# Shaping a minibinder for an Aurantimonas carrier domain

The starting design was a 90-residue minibinder that laid its first and third helices against a carrier domain-containing protein from Aurantimonas.

Target sequence, possibly a single domain of the protein: MTTMTDSDSESRVAAIVADILGVDPGAITPATRADEVASWDSFALVRIVFALEAEFGVRLTMAEIEAIDGVPALLRAVGIDRLRDAKGR

Starting binder sequence: MNAFEYFRFLLKKELEKIKDPEVREVLLSKLEYFFREVERLKVSDEKFREYATEFAKTLHELKKKADKGEITAEEARRELESLIYSLFNQ

The predicted pose of the binder on its target:
Amino acid sequence: MTTMTDSDSESRVAAIVADILGVDPGAITPATRADEVASWDSFALVRIVFALEAEFGVRLTMAEIEAIDGVPALLRAVGIDRLRDAKGR
Amino acid sequence: MNAFEYFRFLLKKELEKIKDPEVREVLLSKLEYFFREVERLKVSDEKFREYATEFAKTLHELKKKADKGEITAEEARRELESLIYSLFNQ
Repeated sequence: MTTMTDSDSESRVAAIVADILGVDPGAITPATRADEVASWDSFALVRIVFALEAEFGVRLTMAEIEAIDGVPALLRAVGIDRLRDAKGR
Repeated sequence: MNAFEYFRFLLKKELEKIKDPEVREVLLSKLEYFFREVERLKVSDEKFREYATEFAKTLHELKKKADKGEITAEEARRELESLIYSLFNQ
């Protein structure tokens, strides 16, 4: 089992988002907002949520999904704090 | 509203933006059918996520083609019927 870091998690989230949105990998950063990318619509949101759930082993709540307005919200929803708490020690 | 209903709402909202009324009607009808079948067949949470991912991807592609005038309602219907059949008859 590998140790996750904030930088590693940010890279994994950005890569998944870029792939689903059909944009260059560098076009998505930890600060990217959904309204900055034309292909970020609700179809993409559904696919992104399910891909991140699978990648990080989590299930997002409706409240978390409803709050997603960009990569910062995605990082919070799959966040290091959530994953750290779920693993315990 | 649960996450299942919220995803249906999100997808419906995007489909309502389609300007071609015949394509819009077909896609909305198939969206409703898809979610009714998920409920009727008591599709597991895991399978729902798999099916919904593929369904959302296809809806995105069809909306994109419809917005460019590159697909007819009949072509969209055939593609969605084929996908739905393949998802629920595995």

All structures and outcomes here were predicted computationally, and none was checked by experiment.

The target offered a hydrophobic surface made of F43, V46, V49, F50, M62 and I65, bordered by the charged D41, R47, E53 and R59. The binder's helix 1 covered much of it with Y6, F7, L11 and L15. Helix 3 ran from the target's R59, past F50, to F43.

## Around target F50, E53 and R59

The first candidate carried D45E and A52M, both in helix 3. Binder D45 had formed a salt bridge with target R59, and A52 had rested against target F50. The variant was expected to bind more tightly than the starting design.

M52 reached target V46 as well as F50, while E45 held no lasting contact. Extra hydrophobic coverage may have outweighed the lost salt bridge, but neither mutation was tried alone. Both were carried forward.

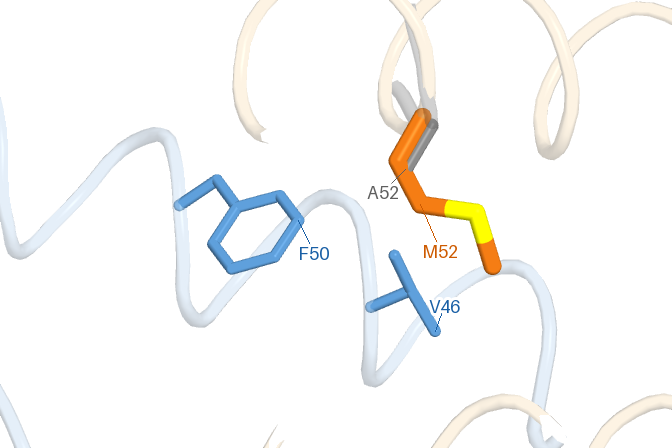
Binder A52M beside target V46 and F50, with the old side chain in gray, the new one in orange and target residues in blue. Throughout, dashed lines are the polar contacts of just the one model drawn; the description keeps to bonds found in a majority of the models.

Next came A3R in helix 1 and R49K in helix 3. A3 had only grazed target M62 and I65, while R49 had lain against target F50 and R59 and paired with E53. According to the model, these mutations likely enhanced binding.

R3 formed a salt bridge with target E53, hydrogen-bonded to the backbone of target L60, and lay along R59, M62 and I65. K49 kept target F50 and E53 without crowding the positive R59, although R3 now sat near that charge. Binder E45 also paired with target R59, and E14 gained hydrogen bonds to target S42. Arginine's long reach offered a plausible, though not isolated, explanation. Both mutations were kept.

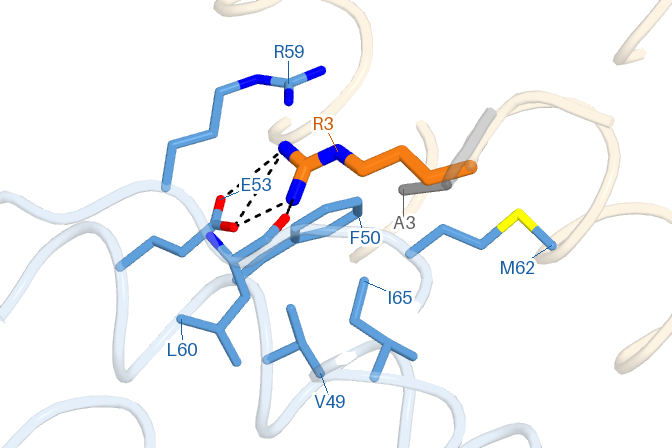
Binder A3R among target residues including E53, R59, L60, M62 and I65.

## Along the two binding helices and a nearby loop

L11M and F48Y changed a residue on each helix. L11 had contacted target S42, F43 and V46, and F48 had touched target F50. Modelled against the target, the variant showed essentially no change in affinity from the best design so far.

M11 still covered target F43 and V46. Y48 made no steady contact, but binder F4 picked up target F50, perhaps compensating. Neither mutation was retained.

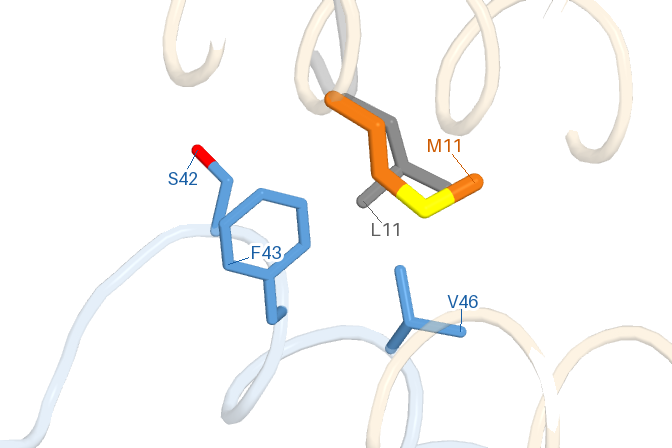
Binder L11M with target S42, F43 and V46.

K17Q in helix 1 and K19P in the following loop replaced lysines that had no stable contact with the target. With these mutations, the binder appeared in the prediction to bind about as tightly.

The new residues also stayed clear of the target, which probably explained the result, and binder M52 lost touch with target V46 at no evident cost. The pair was set aside.

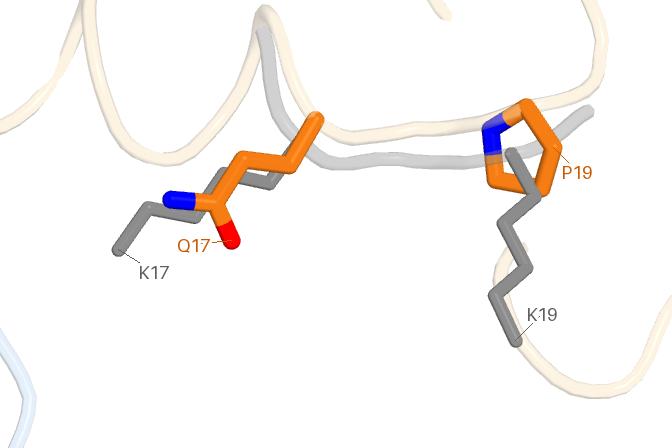
Binder K17Q and K19P, with no target residue near enough to draw.

Another candidate combined M1P with L11M. The N-terminal M1 had leaned on target M62, and L11 on target S42, F43 and V46. This variant was expected to bind about as well as the best design so far.

P1 only brushed target M62, suggesting that the terminal contact mattered little, and M11 again preserved the contacts with target F43 and V46. The mutations were not adopted.

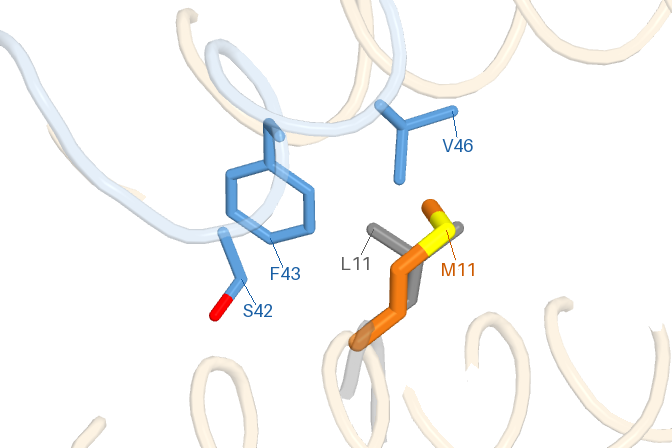
Binder L11M facing target S42, F43 and V46.

F4P was then paired with M52A, a return to the original alanine. F4, near the start of helix 1, had no persistent target contact, whereas M52 had covered target V46 and F50. From what the model said, the pair likely strengthened binding.

P4 stayed off the target, and A52 only skimmed it, but binder A56 settled against target V46. Proline is often tolerated in a helix's first turn, and a smaller residue 52 may have let helix 3 sit closer, though the contacts did not clearly explain the gain. This candidate became the best design so far.

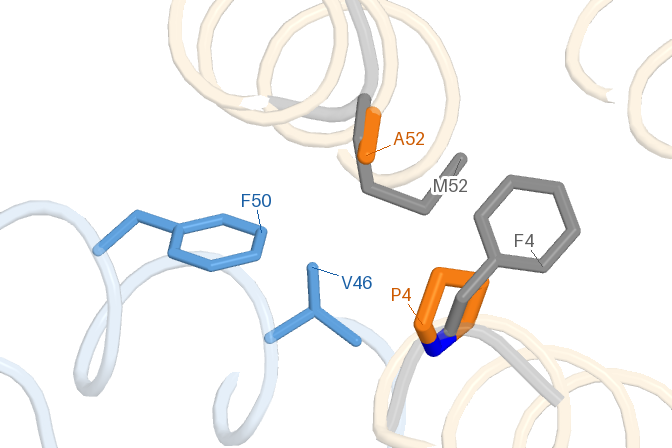
Binder M52A and F4P, with target V46 and F50.

## Helix 1 against target D41, S42 and F43

F7M and E14Q were introduced together. F7 had nestled among target V46, V49, F50 and I65. E14 had lain against target D41, S42 and F43, hydrogen-bonding to the side chain and backbone of S42. The computed result was a loss in affinity.

M7 no longer reached target V49 or I65, and Q14 kept its neighbors but lost the hydrogen bonds. Either could have been responsible: methionine lacks the broad aromatic ring, and an amide is a weaker hydrogen-bond acceptor than a carboxylate. Both were discarded.

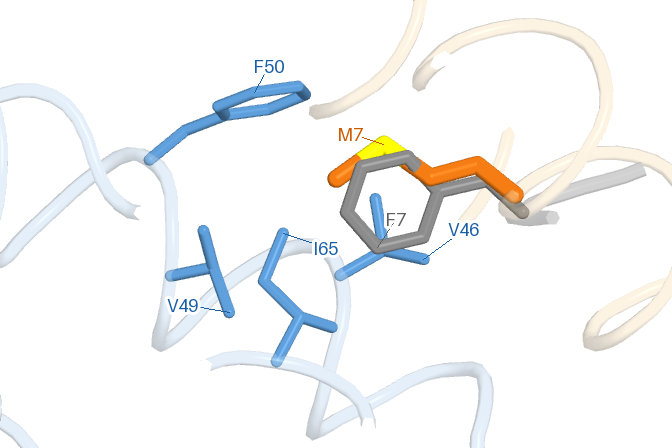
Binder F7M among target V46, V49, F50 and I65.

E14K and L15K placed lysines where E14 had hydrogen-bonded to target S42 and L15 had touched target F43. With them, the modelled binder appeared to bind far less tightly.

K14 merely touched target S42, and K15 had no steady partner. The pose shifted, with binder E16 taking up a hydrogen bond to the backbone of target S42. Although the nearby target D41 might seem to invite a positive charge, this site apparently preferred a carboxylate. The lysines were not kept.

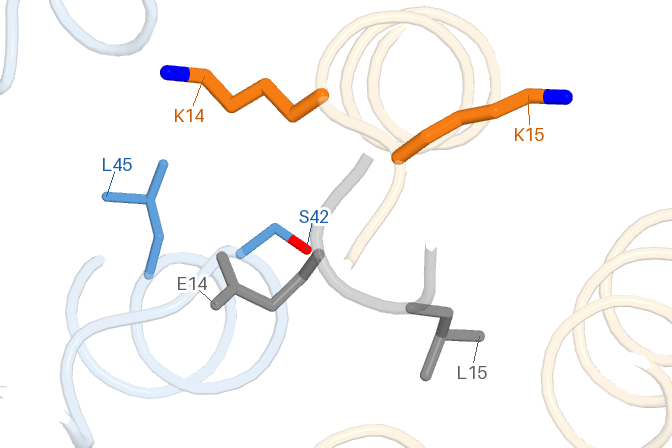
Binder E14K and L15K near target S42 and L45, with the old binder laid onto the new pose.

E14F came with K49R. E14 had supplied the hydrogen bonds to target S42, and K49 had engaged target F50 and E53. The variant was predicted to bind much less tightly than the best design so far.

R49 preserved the lysine's contacts, so suspicion fell mainly on F14, which touched target D41, S42 and F43 but had no side-chain group to hydrogen-bond with. Filling the space was seemingly not enough, and the candidate was dropped.

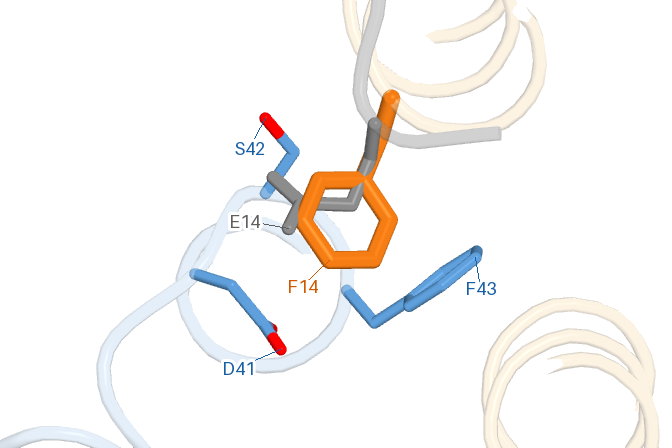
Binder E14F beside target D41, S42 and F43.

## The middle of the interface and its charged border

The next mutations were L10I in helix 1 and A56F in helix 3. L10 had lightly touched target S42 and L45, and A56 had sat against target F43 and V46. The model indicated that they likely had little effect on binding.

I10 met target S42 and V46, F56 met target V46 and F50, and binder H60 gained a hydrogen bond to target D41. Binder F7, however, lost target V49. Gains and losses may have cancelled, and the best design so far stood.

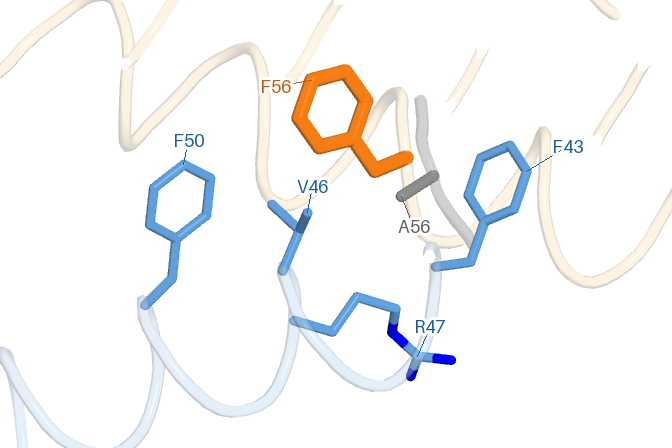
Binder A56F with target F43, V46, R47 and F50.

L10Y and A52E altered residues with only glancing contacts, L10 with target S42 and L45, and A52 with target V46 and F50. Modelling gave a large loss in affinity.

Y10 touched target S42 and E52 lay against target F50. Binder F48 and K49 both lost that ring, and K49 also lost its salt bridge to target E53. A carboxylate on a hydrophobic surface was a likely cause, though the tyrosine could have contributed. Neither was carried forward.

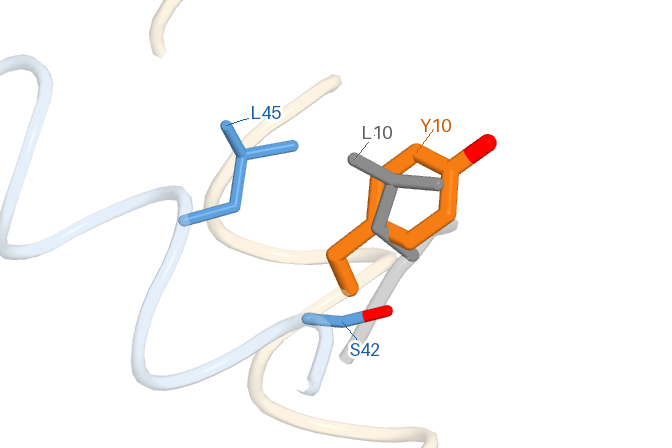
Binder L10Y near target S42 and L45.

R3N was tried with E45M. R3 had linked target E53, the L60 backbone, R59, M62 and I65, while E45 had paired with target R59. With these mutations, the binder was predicted to hold the target far less tightly.

N3 and M45 each did no more than graze target R59. Asparagine was probably too short to span arginine's site, and neither neutral residue could form a salt bridge. The pair was rejected.

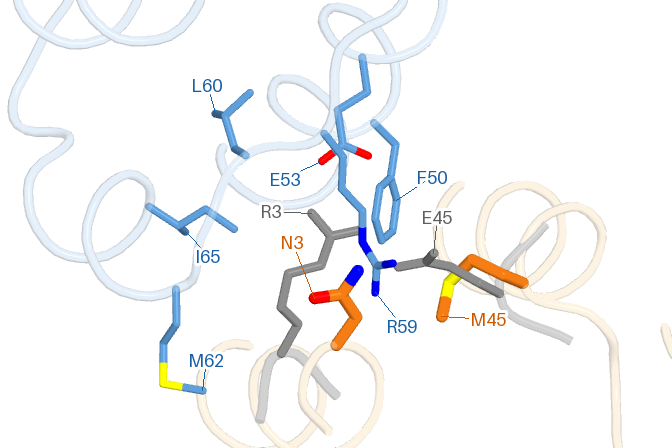
Binder R3N and E45M with target F50, E53, R59, L60, M62 and I65.

L10I returned alongside A52P. L10 had been in faint contact with target S42 and L45, as had A52 with target V46 and F50. This variant was expected to bind much more weakly than the best design so far.

I10 contacted target S42 and L45, with a backbone hydrogen bond to S42, and P52 touched target F50. Binder E14 lost its hydrogen bond to the target S42 side chain. Since L10I had been tolerated in another pairing, proline distorting helix 3 was the likelier cause. Neither mutation was kept.

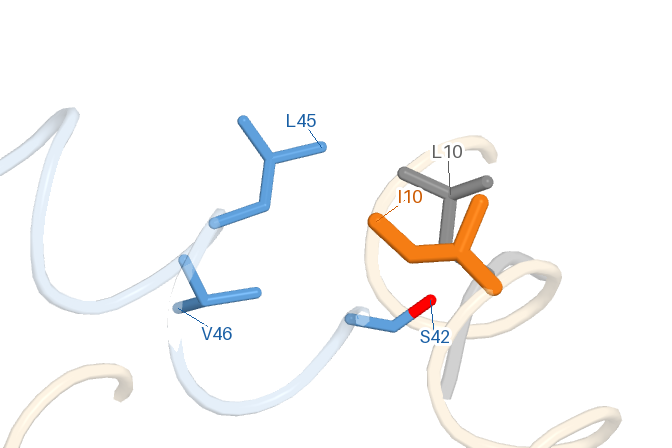
Binder L10I beside target S42, L45 and V46.

## The leucines near target F43

L10A and L15K replaced the leucine that skimmed target S42 and L45 and the one that rested on target F43. According to the model, they likely diminished binding.

A10 scarcely reached target S42, and K15 scarcely reached target F43. Both candidates containing L15K lost hydrophobic cover on that ring and fared worse, suggesting a role for the leucine, although neither isolated it. The leucines stayed.

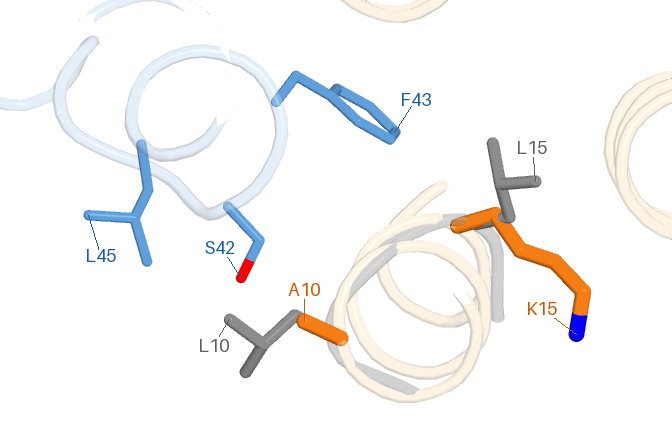
Binder L10A and L15K with target S42, F43 and L45.

M1I was combined with L11Q. In the best design so far, M1 only brushed target M62, and L11 lay on target F43 and V46. The computed affinity was about unchanged.

I1 remained peripheral, near target M62 and E66, while Q11 contacted target S42, F43 and V46. As with methionine earlier, a side chain of similar size seemed sufficient at position 11, even a polar one. The mutations were not taken up.

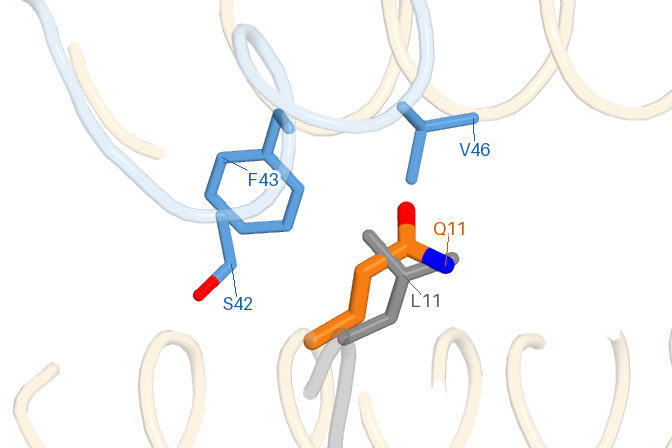
Binder L11Q against target S42, F43 and V46.

## Target E53 and the neighboring hydrophobic surface

L10A was also paired with K49Y. L10 had made light contact with target S42 and L45, and K49 had lain on target F50 while pairing with E53. In the prediction, this binder appeared to bind far less tightly.

Y49 kept target F50 but lost the salt bridge, and the backbone of A10 hydrogen-bonded to target S42. Binder R3 lost its hydrogen bond to target L60, as did E14 to the target S42 side chain. Removing the positive charge probably hurt, though L10A may have shared the blame. Both were discarded.

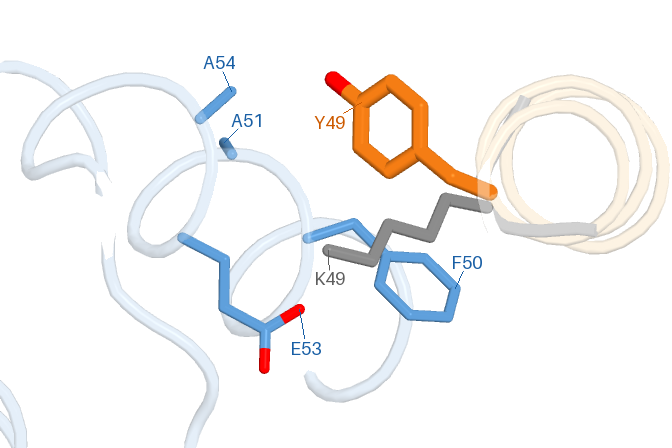
Binder K49Y with target F50, A51, E53 and A54.

R3K and A56G shortened two side chains. R3 had engaged target E53, R59, L60, M62 and I65, and A56 had contacted target F43 and V46. The variant was expected to bind much less tightly than the best design so far.

K3 kept most of arginine's interactions, but neither it nor binder E45 lay against target R59 any longer. G56 hardly reached target F43. Glycine removes a methyl group and tends to destabilize helices, so it may have driven the loss, but the lysine could not be cleared. Neither was retained.

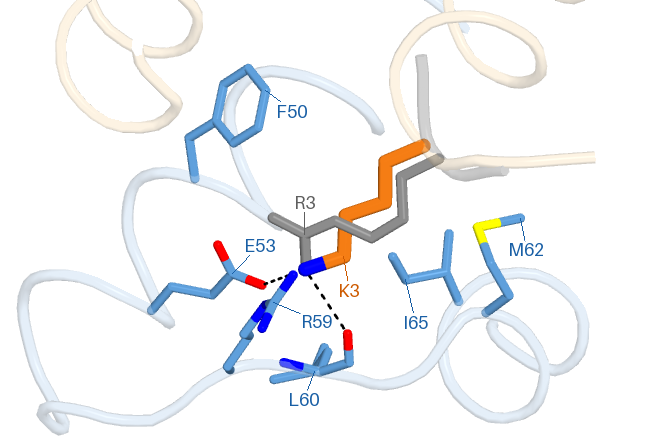
Binder R3K among target F50, E53, R59, L60, M62 and I65.

## The whole interface

The best design overall was the candidate produced by F4P and M52A. It differed from the start by A3R, F4P, D45E and R49K, and was predicted to bind far more tightly, with a confidently modelled interface.

Final binder sequence: MNRPEYFRFLLKKELEKIKDPEVREVLLSKLEYFFREVERLKVSEEKFKEYATEFAKTLHELKKKADKGEITAEEARRELESLIYSLFNQ

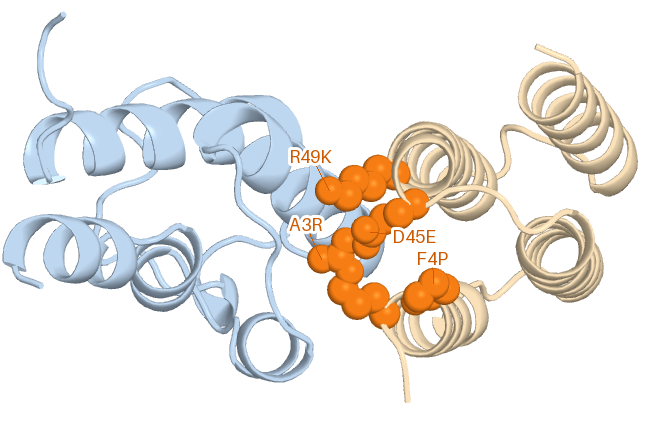
The final complex, with the target in pale blue, the binder in pale orange and the side chains that differ from the start as orange spheres.

The predictions favored a hydrophobic center with polar anchors on either side. In the center, binder Y6 covered target M62 and I65, the aromatic F7 sat among target V46, V49, F50 and I65, and L11, L15 and A56 gathered around target F43. On one side, the favored arrangement was arginine at binder position 3, reaching target E53 and the L60 backbone, with a positive residue at 49 and a glutamate at 45 facing target R59. On the other, it was glutamate at 14, accepting hydrogen bonds from target S42.

Binder positions 1, 11, 17 and 19 tolerated the substitutions tried. Because mutations came in pairs, individual warnings remained inferences, but the predictions argued against replacing E14, shortening R3, removing the charge at 49, or placing lysine at 15, glutamate or proline at 52, or glycine at 56.